# Tuning an antibody against a DUF1344 protein

The antibody Fv studied here covers a surface of strands and loops on a DUF1344 domain-containing protein from Chelativorans. This surface includes several acidic side chains, a nonpolar patch around an isoleucine, and a glycine-rich turn.

Target sequence: MRTLLGAVALLAISAAPGFAEQVTDVIEDMNERANTLKLQDGSEYILPETFSLDTVKVGDTVVITYEQGEGGQKIATEVQLQR

Starting antibody: VH: EVQLVESGGGLVQPGGSLRLSCSASGFTFSVSAMHWVRQVPGKGLVWISFTDGSGSKTAYADSVRGRFIISRDNAKNTLYLEMNNLRGEDTAVYYCARMQYTSSDWGQGTLVTVSS VL: DIQLTQSPDSLAVSLGERATINCKSSQSLLRENINLDLLNWYQQRPGQPPRLLIHWASSRASGVPDRFSGSGFGTDFTLTITSLQAEDVAIYYCQQTLKLPYTFGQGTKLEIK

Backbone model:
């Protein structure tokens, strides 16, 4: 949970867990042991355990839905291959 | 190749101010969270602050909150640390760092000495 | 804040032998939604910035020799260096990235006996 900071209404609001952002970019590197994707912009995403890395490959364009954790860590909640 | 170069360190009297800069290259700066970590000579590493890629989210260690201000200029690929009301305990080498999951990149550090 | 305590504070090991460094966390470092321990190991050689050796307790960073390995989970973690070489003389730090403020262990100084 996270509406922890008391929700001054205008905030709409605090960075509660689950605020989702999206990025579209080309996969530059994959680390199957670490379960991560690195995009061409240099950003790195950790993937859910349930996601299969064998459904994508370096060079694919993907749409990643993600949340930001502590310290700007990026945690993917969904990865979609873009055709 | 990723490069981070800190500058702006030096000798300052207690109560003084100093601004550190960290010039970044070799990666897309504007999407990268950046951190400051300091190390008193001969001692361990202490995290002090971060900002996200946009500069809108920041956090500070308790020891510096209210005195230090992290900021960034994405047009110049530069991270800043404005240090105010400096104390002797702020004497340290200051590193800027990009901390990702599977890699981290650090500058060479810049020394700040706070001495009367 | 999450406290990390390393042991020993220093050790001396003969060339070619094994060095073992422990790190204990005041609370679990497991990020449950990804089932990974957010514990890193860094090497800092004299006069140099820190270098990431191990991320997520047991995964070697790119370019790190196989003689470095990490193990453990939850609150107890170990860095092992086999076949110790002269270039391994450094201070080693564990670091957690589960929660801000990120914290480091106090460091373990490794010397050649």
């Amino acid at each position: 949970m996270r509406t922890l900071l008391g929700a001054v209404a205008l905030l709409a609001i605090s960075a509660a867990p689950g605020f989702a952002e999206q990025v579209t970019d080309v996969i530059e590197d994959m680390n199957e042991r670490a379960n991560t994707l690195k995009l061409q912009d240099g950003s790195e995403y950790i993937l859910p355990e349930t996601f299969s890395l064998d459904t994508v490959k370096v060079g694919d364009t993907v749409v990643i839905t993600y949340e930001q954790g502590e310290g700007g860590q990026k945690i993917a909640t969904e990865v979609q291959l873009q055709r | 190749e990723v490069q981070l170069v800190e500058s702006g360190g030096g000798l300052v009297q207690p109560g003084g101010s100093l601004r550190l800069s960290c010039s970044a290259s070799g990666f897309t700066f504007s999407v990268s969270a950046m951190h400051w970590v300091r190390q008193v000579p001969g001692k361990g590493l202490v995290w002090i602050s971060f900002t996200d890629g946009s500069g809108s989210k920041t956090a500070y260690a308790d020891s510096v909150r209210g005195r230090f201000i992290i900021s960034r200029d994405n047009a110049k690929n530069t991270l800043y640390l404005e240090m105010n009301n400096l104390r002797g305990e702020d004497t340290a080498v200051y590193y800027c760092a990009r901390m990702q999951y599977t890699s981290s990149d650090w500058g060479q550090g810049t020394l700040v000495t706070v001495s009367s | 804040d999450i406290q990390l305590t390393q042991s020993p504070d220093s050790l001396a090991v003969s060339l070619g032998e094994r060095a073992t460094i422990n790190c204990k966390s005041s609370q679990s470092l497991l990020r449950e939604n990804i089932n990974l321990d957010l514990l890193n190991w860094y090497q800092q050689r004299p006069g140099q910035p820190p270098r990431l050796l191990i991320h997520w307790a047991s995964s070697r960073a790119s370019g790190v020799p196989d003689r470095f390995s990490g193990s453990g989970f939850g609150t107890d973690f170990t860095l092992t260096i086999t076949s110790l070489q002269a270039e391994d003389v450094a201070i080693y730090y564990c670091q957690q990235t589960l929660k801000l403020p990120y914290t480091f262990g106090q460091g373990t100084k490794l010397e050649i006996k």

Antibody residues are marked HC (heavy chain) or LC (light chain), and unmarked residues belong to the target. Numbering is sequential along each chain. All structures and effects on binding described here are computational predictions, not measurements.

## HC F50L and LC Y102G

HC F50 rests against G71 in the target's turn, while LC Y102 hydrogen-bonds to Q73 and the E70 backbone. Replacing them with leucine and glycine, respectively, greatly reduces predicted binding relative to the starting antibody, which remains the best design so far.

The variant cannot be placed reliably on the target. Removing two rings probably leaves the turn poorly supported, though their separate contributions are unknown.

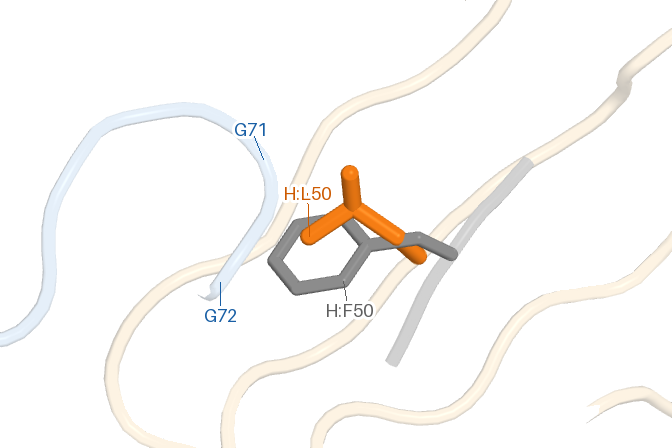
HC F50L beside G71 and G72, with the old side chain in gray, the new one in orange and target residues in blue. Dashes in these pictures mark polar contacts in a single prediction; the text goes by what most predictions agree on, which may be fewer bonds.

## HC Y101D

HC Y101 lies against E44, I46, Q73 and K74, with hydrogen bonds to E44 and the K74 backbone. With aspartate here, the antibody is predicted to bind more weakly, and the mutation is dropped.

No dependable binding geometry emerges. Aspartate lacks the ring's broad surface, and its charge may be repelled by E44.

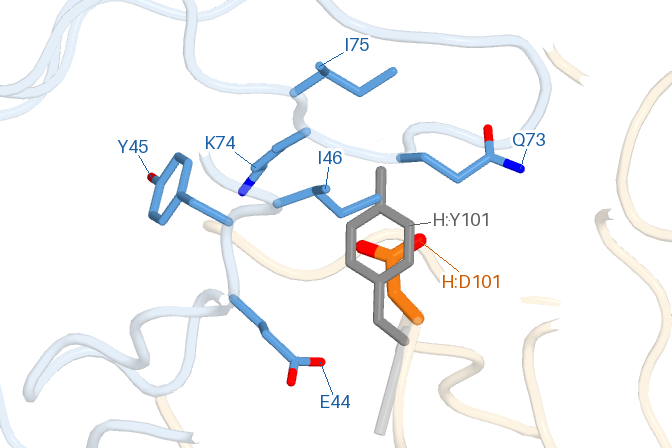
HC Y101D among E44, Y45, I46, Q73, K74 and I75.

## HC A33S

The methyl group of HC A33 touches G72, and serine adds a hydroxyl to it. The calculation strongly disfavors this variant, so alanine stays.

The modelled complex is uncertain. A plausible explanation is that the close approach to the turn leaves little room for a polar group or the water it needs.

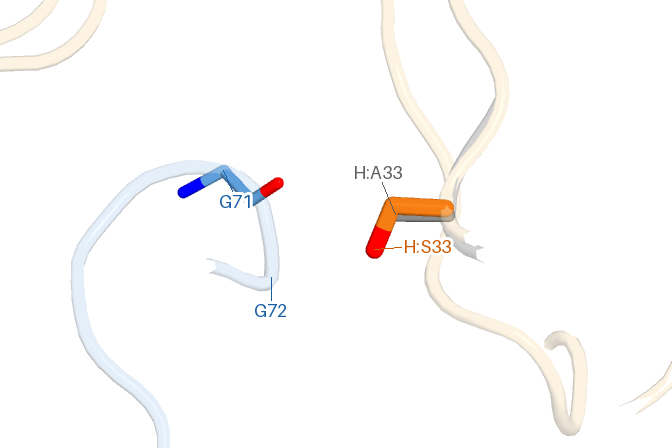
HC A33S near G71 and G72, with the variant superimposed on the earlier design's pose.

## HC Y101W

Tryptophan replaces the CDR-H3 tyrosine that bridges E44 and I46 on one strand and Q73 and K74 on another. Predicted binding is greatly improved, making this the best design so far.

HC W101 preserves the tyrosine's contacts and also reaches Y45 and I75. Its larger ring probably fills the space better, outweighing the loss of HC Q100's packing against E44 and LC T97's hydrogen bond to Q73.

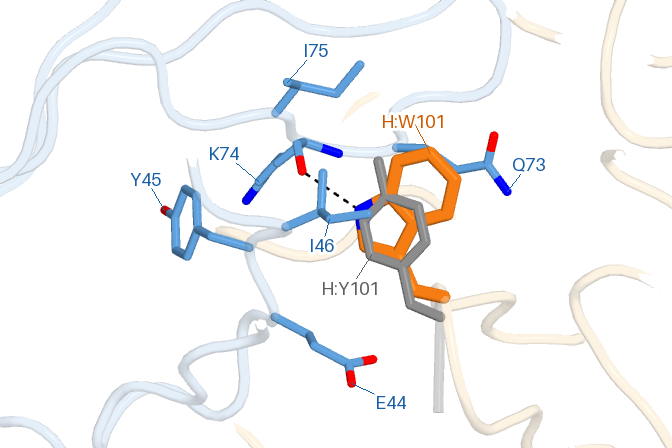
HC Y101W among E44, Y45, I46, Q73, K74 and I75.

## LC L36F

LC L36, in CDR-L1, only grazes I46. Phenylalanine leaves predicted binding essentially unchanged and is not adopted.

The ring sits more fully against I46, and HC Q100 gains packing and a hydrogen bond with E44. These added contacts bring no clear computed benefit.

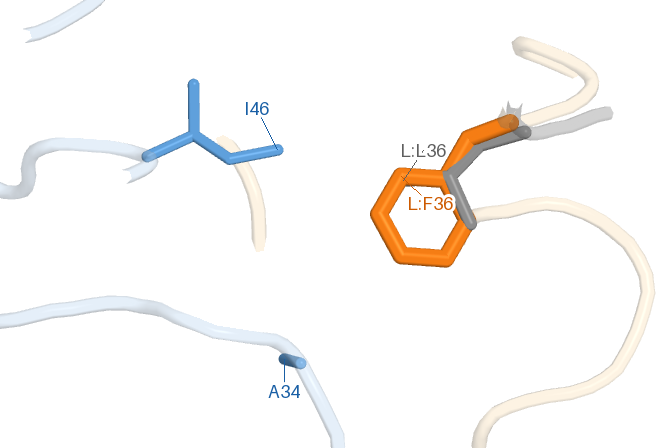
LC L36F beside A34 and I46.

## HC V31Q, HC W101E and LC W56Y

HC V31 touches D41 and hydrogen-bonds through its backbone to K74. HC W101 spans the two strands, and LC W56 covers A34, T36 and I46. With glutamine, glutamate and tyrosine in their places, the variant is expected to be a weaker binder and is set aside.

HC Q31 adds a hydrogen bond to K74, but HC E101 packs against only I46, and LC Y56 against only A34. HC H35 also loses G71. The lost aromatic surface likely costs more than new hydrogen bonds repay, although no single mutation can be blamed.

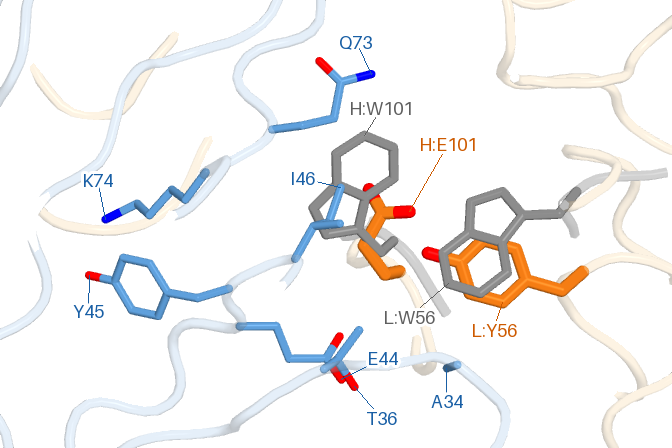
HC W101E and LC W56Y with target residues including A34, T36, E44 and I46.

## HC V31H and HC Q100L

Histidine replaces HC V31 beside D41 and K74, while leucine replaces HC Q100, which hydrogen-bonds to the G42 backbone. The pair is predicted to boost binding and joins HC W101 in the best design so far.

HC H31 keeps the valine's contacts and adds a hydrogen bond to D41. HC L100 lies against E44, its backbone bonding to Q73, and HC R98 takes over the bond to G42. Both a donor for the aspartate and nonpolar packing along the glutamate may help, but their effects are not separated.

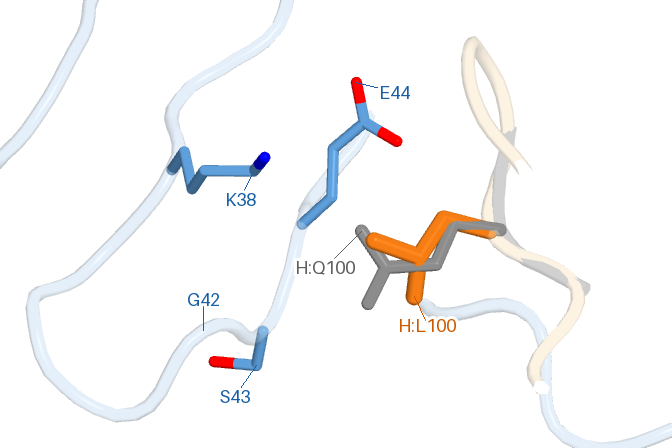
HC Q100L near K38, G42, S43 and E44.

## HC A33Q, LC L98H and LC K99R

HC A33 now lightly contacts G71 and G72, while LC L98 and LC K99 brush E70. Changing them to glutamine, histidine and arginine sharply reduces predicted binding, and none is kept.

The antibody's placement is too uncertain to assign contacts. Crowding at HC position 33 would agree with the serine result, though the LC mutations may also contribute.

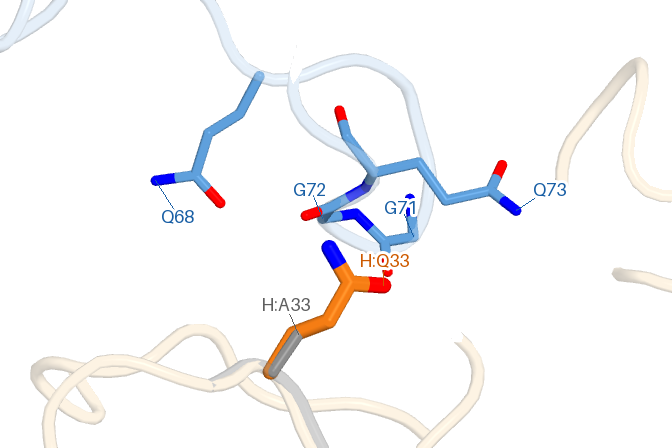
HC A33Q near Q68, G71, G72 and Q73, with the variant overlaid on the earlier design's pose.

## HC S104A

HC S104 belongs to CDR-H3 but has no persistent contact with the target. Predicted binding is about the same with alanine, so serine is retained.

Alanine also makes no lasting contact, although LC Y102 gains packing against E70. The hydroxyl seems to matter little to the interface.

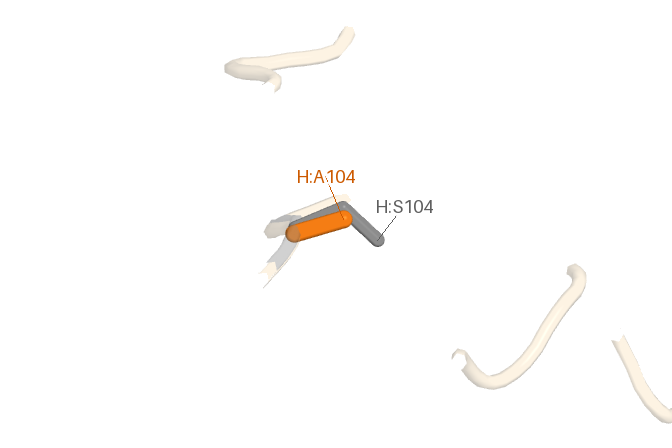
HC S104A, with no target residue close enough to be drawn.

## HC L100Y

Tyrosine replaces HC L100, which touches E44 and bonds through its backbone to Q73. This variant is predicted to bind much more weakly, and leucine stays.

The ring keeps those contacts and extends over G42 and S43, but HC R98 loses its bond to G42 and HC F50 loses contact with G72. The extra bulk may disturb the surrounding fit.

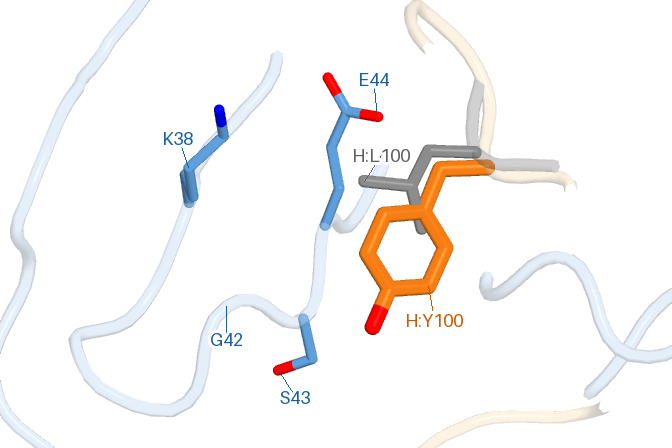
HC L100Y beside K38, G42, S43 and E44.

## HC H35Y and HC L100N

HC H35 touches G71 and hydrogen-bonds to its backbone, while HC L100 rests on E44. Substituting tyrosine and asparagine is strongly disfavored by the calculation, and both are discarded.

HC Y35 retains the G71 contacts, HC N100 touches E44 and bonds to the G42 backbone, and LC T97 and LC Y102 gain bonds to Q73. The contacts do not explain this outcome.

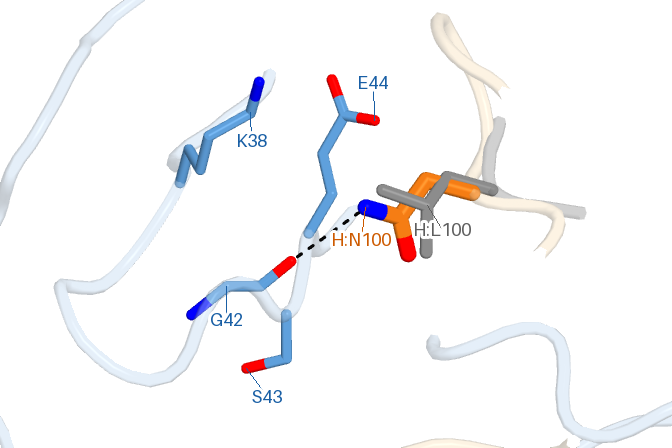
HC L100N beside K38, G42, S43 and E44.

## HC T28Y, HC R98N and HC W101Q

HC T28 touches D41 and shares a backbone hydrogen bond with it, HC R98 bonds to G42, and HC W101 bridges the strands. With tyrosine, asparagine and glutamine here, a far weaker binder is expected, and the best design so far stands.

No reliable complex is obtained. Losing the tryptophan is a likely contributor, given the earlier results at that position, but its effect is not isolated here.

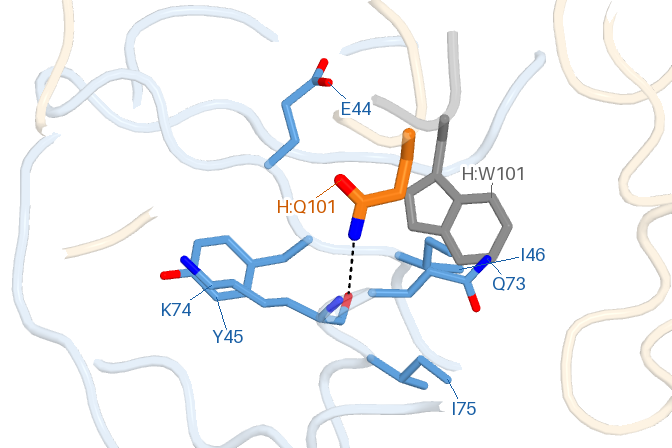
HC W101Q among E44, Y45, I46, Q73, K74 and I75.

## HC F27M, HC H31Y and LC L100W

HC F27 skims D41 and G42, HC H31 bonds to D41 and K74, and LC L100 lies against E70 and G71. Introducing methionine, tyrosine and tryptophan is predicted to diminish binding greatly, so none carries forward.

The binding geometry is unresolved. The two larger rings might crowd D41 and the turn, but the cause remains uncertain.

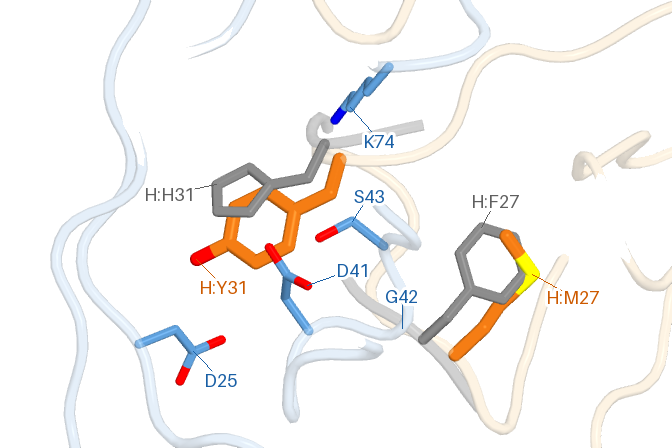
HC H31Y and HC F27M near D25, D41, G42, S43 and K74, with the variant superimposed on the earlier design's pose.

## LC N33D, LC L36F and LC W56F

LC N33 just reaches I75, LC L36 grazes I46, and LC W56 covers A34, T36 and I46. The first becomes aspartate and the others phenylalanine. The variant is predicted to bind more tightly and becomes the best design so far.

Both phenylalanines pack against A34 and I46, while LC D33 only brushes P48, E49 and I75. HC F50 loses G72, and HC L100 loses its bond to Q73. The paired rings may cover the nonpolar patch better. Since LC L36F alone makes little difference in an earlier design, the gain probably involves its companions or the changed background.

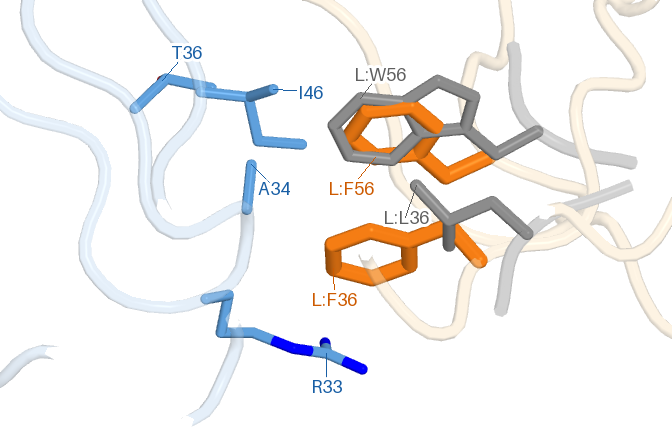
LC W56F and LC L36F beside R33, A34, T36 and I46.

## HC L100I, LC L100I and LC Y102F

HC L100 contacts E44, LC L100 contacts E70 and G71, and LC Y102 hydrogen-bonds to the E70 backbone. With two isoleucines and a phenylalanine, predicted binding is effectively unchanged, and the variant is not adopted.

The isoleucines preserve the leucines' contacts. LC F102 packs against E70 and G71, which may offset the lost hydrogen bond.

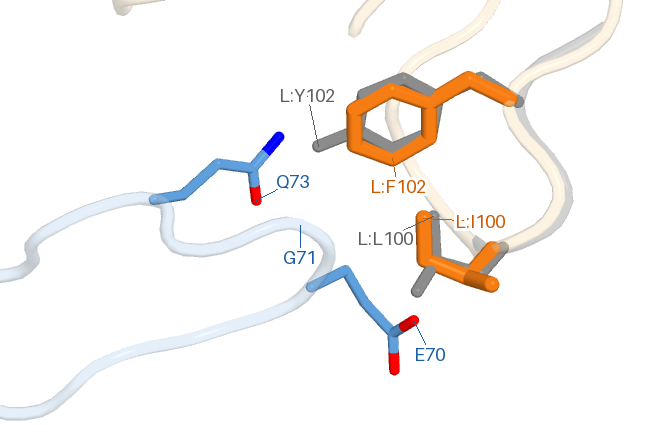
LC L100I and LC Y102F near E70, G71 and Q73.

## The resulting design and the target's preferences

The best design overall carries HC V31H, HC Q100L, HC Y101W, LC N33D, LC L36F and LC W56F. It has a confidently modelled interface and is predicted to bind much more tightly than the starting antibody.

Final sequence: VH: EVQLVESGGGLVQPGGSLRLSCSASGFTFSHSAMHWVRQVPGKGLVWISFTDGSGSKTAYADSVRGRFIISRDNAKNTLYLEMNNLRGEDTAVYYCARMLWTSSDWGQGTLVTVSS VL: DIQLTQSPDSLAVSLGERATINCKSSQSLLREDINFDLLNWYQQRPGQPPRLLIHFASSRASGVPDRFSGSGFGTDFTLTITSLQAEDVAIYYCQQTLKLPYTFGQGTKLEIK

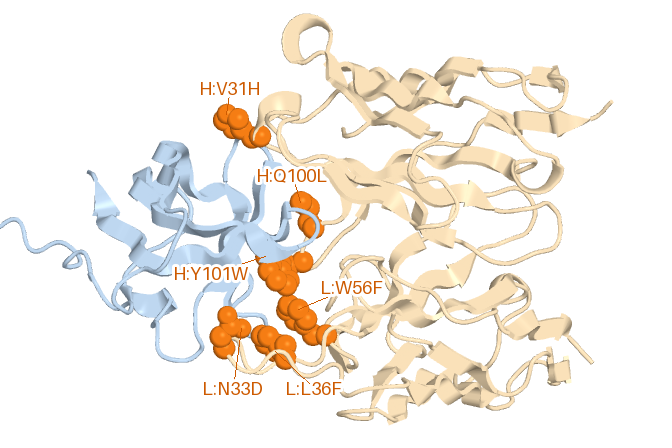
The final complex, with the target pale blue, the antibody pale orange and side chains that differ from the start as orange spheres.

The predictions favor an interface centered on a large aromatic, HC W101, spanning E44 to I46 and Q73 to I75. Beside it, they favor a medium-sized aliphatic residue at HC position 100 against E44 and a hydrogen-bonding histidine at HC position 31 facing D41. Phenylalanines at LC positions 36 and 56 suit A34 and I46. Support for these surrounding choices comes from combined mutations.

At the glycine-rich turn, the calculation favors keeping the small HC A33 and the rings at HC position 50 and LC position 102, where the hydroxyl appears dispensable. It disfavors acidic or smaller polar replacements for HC W101, tyrosine at HC position 100, and larger polar side chains at HC position 33.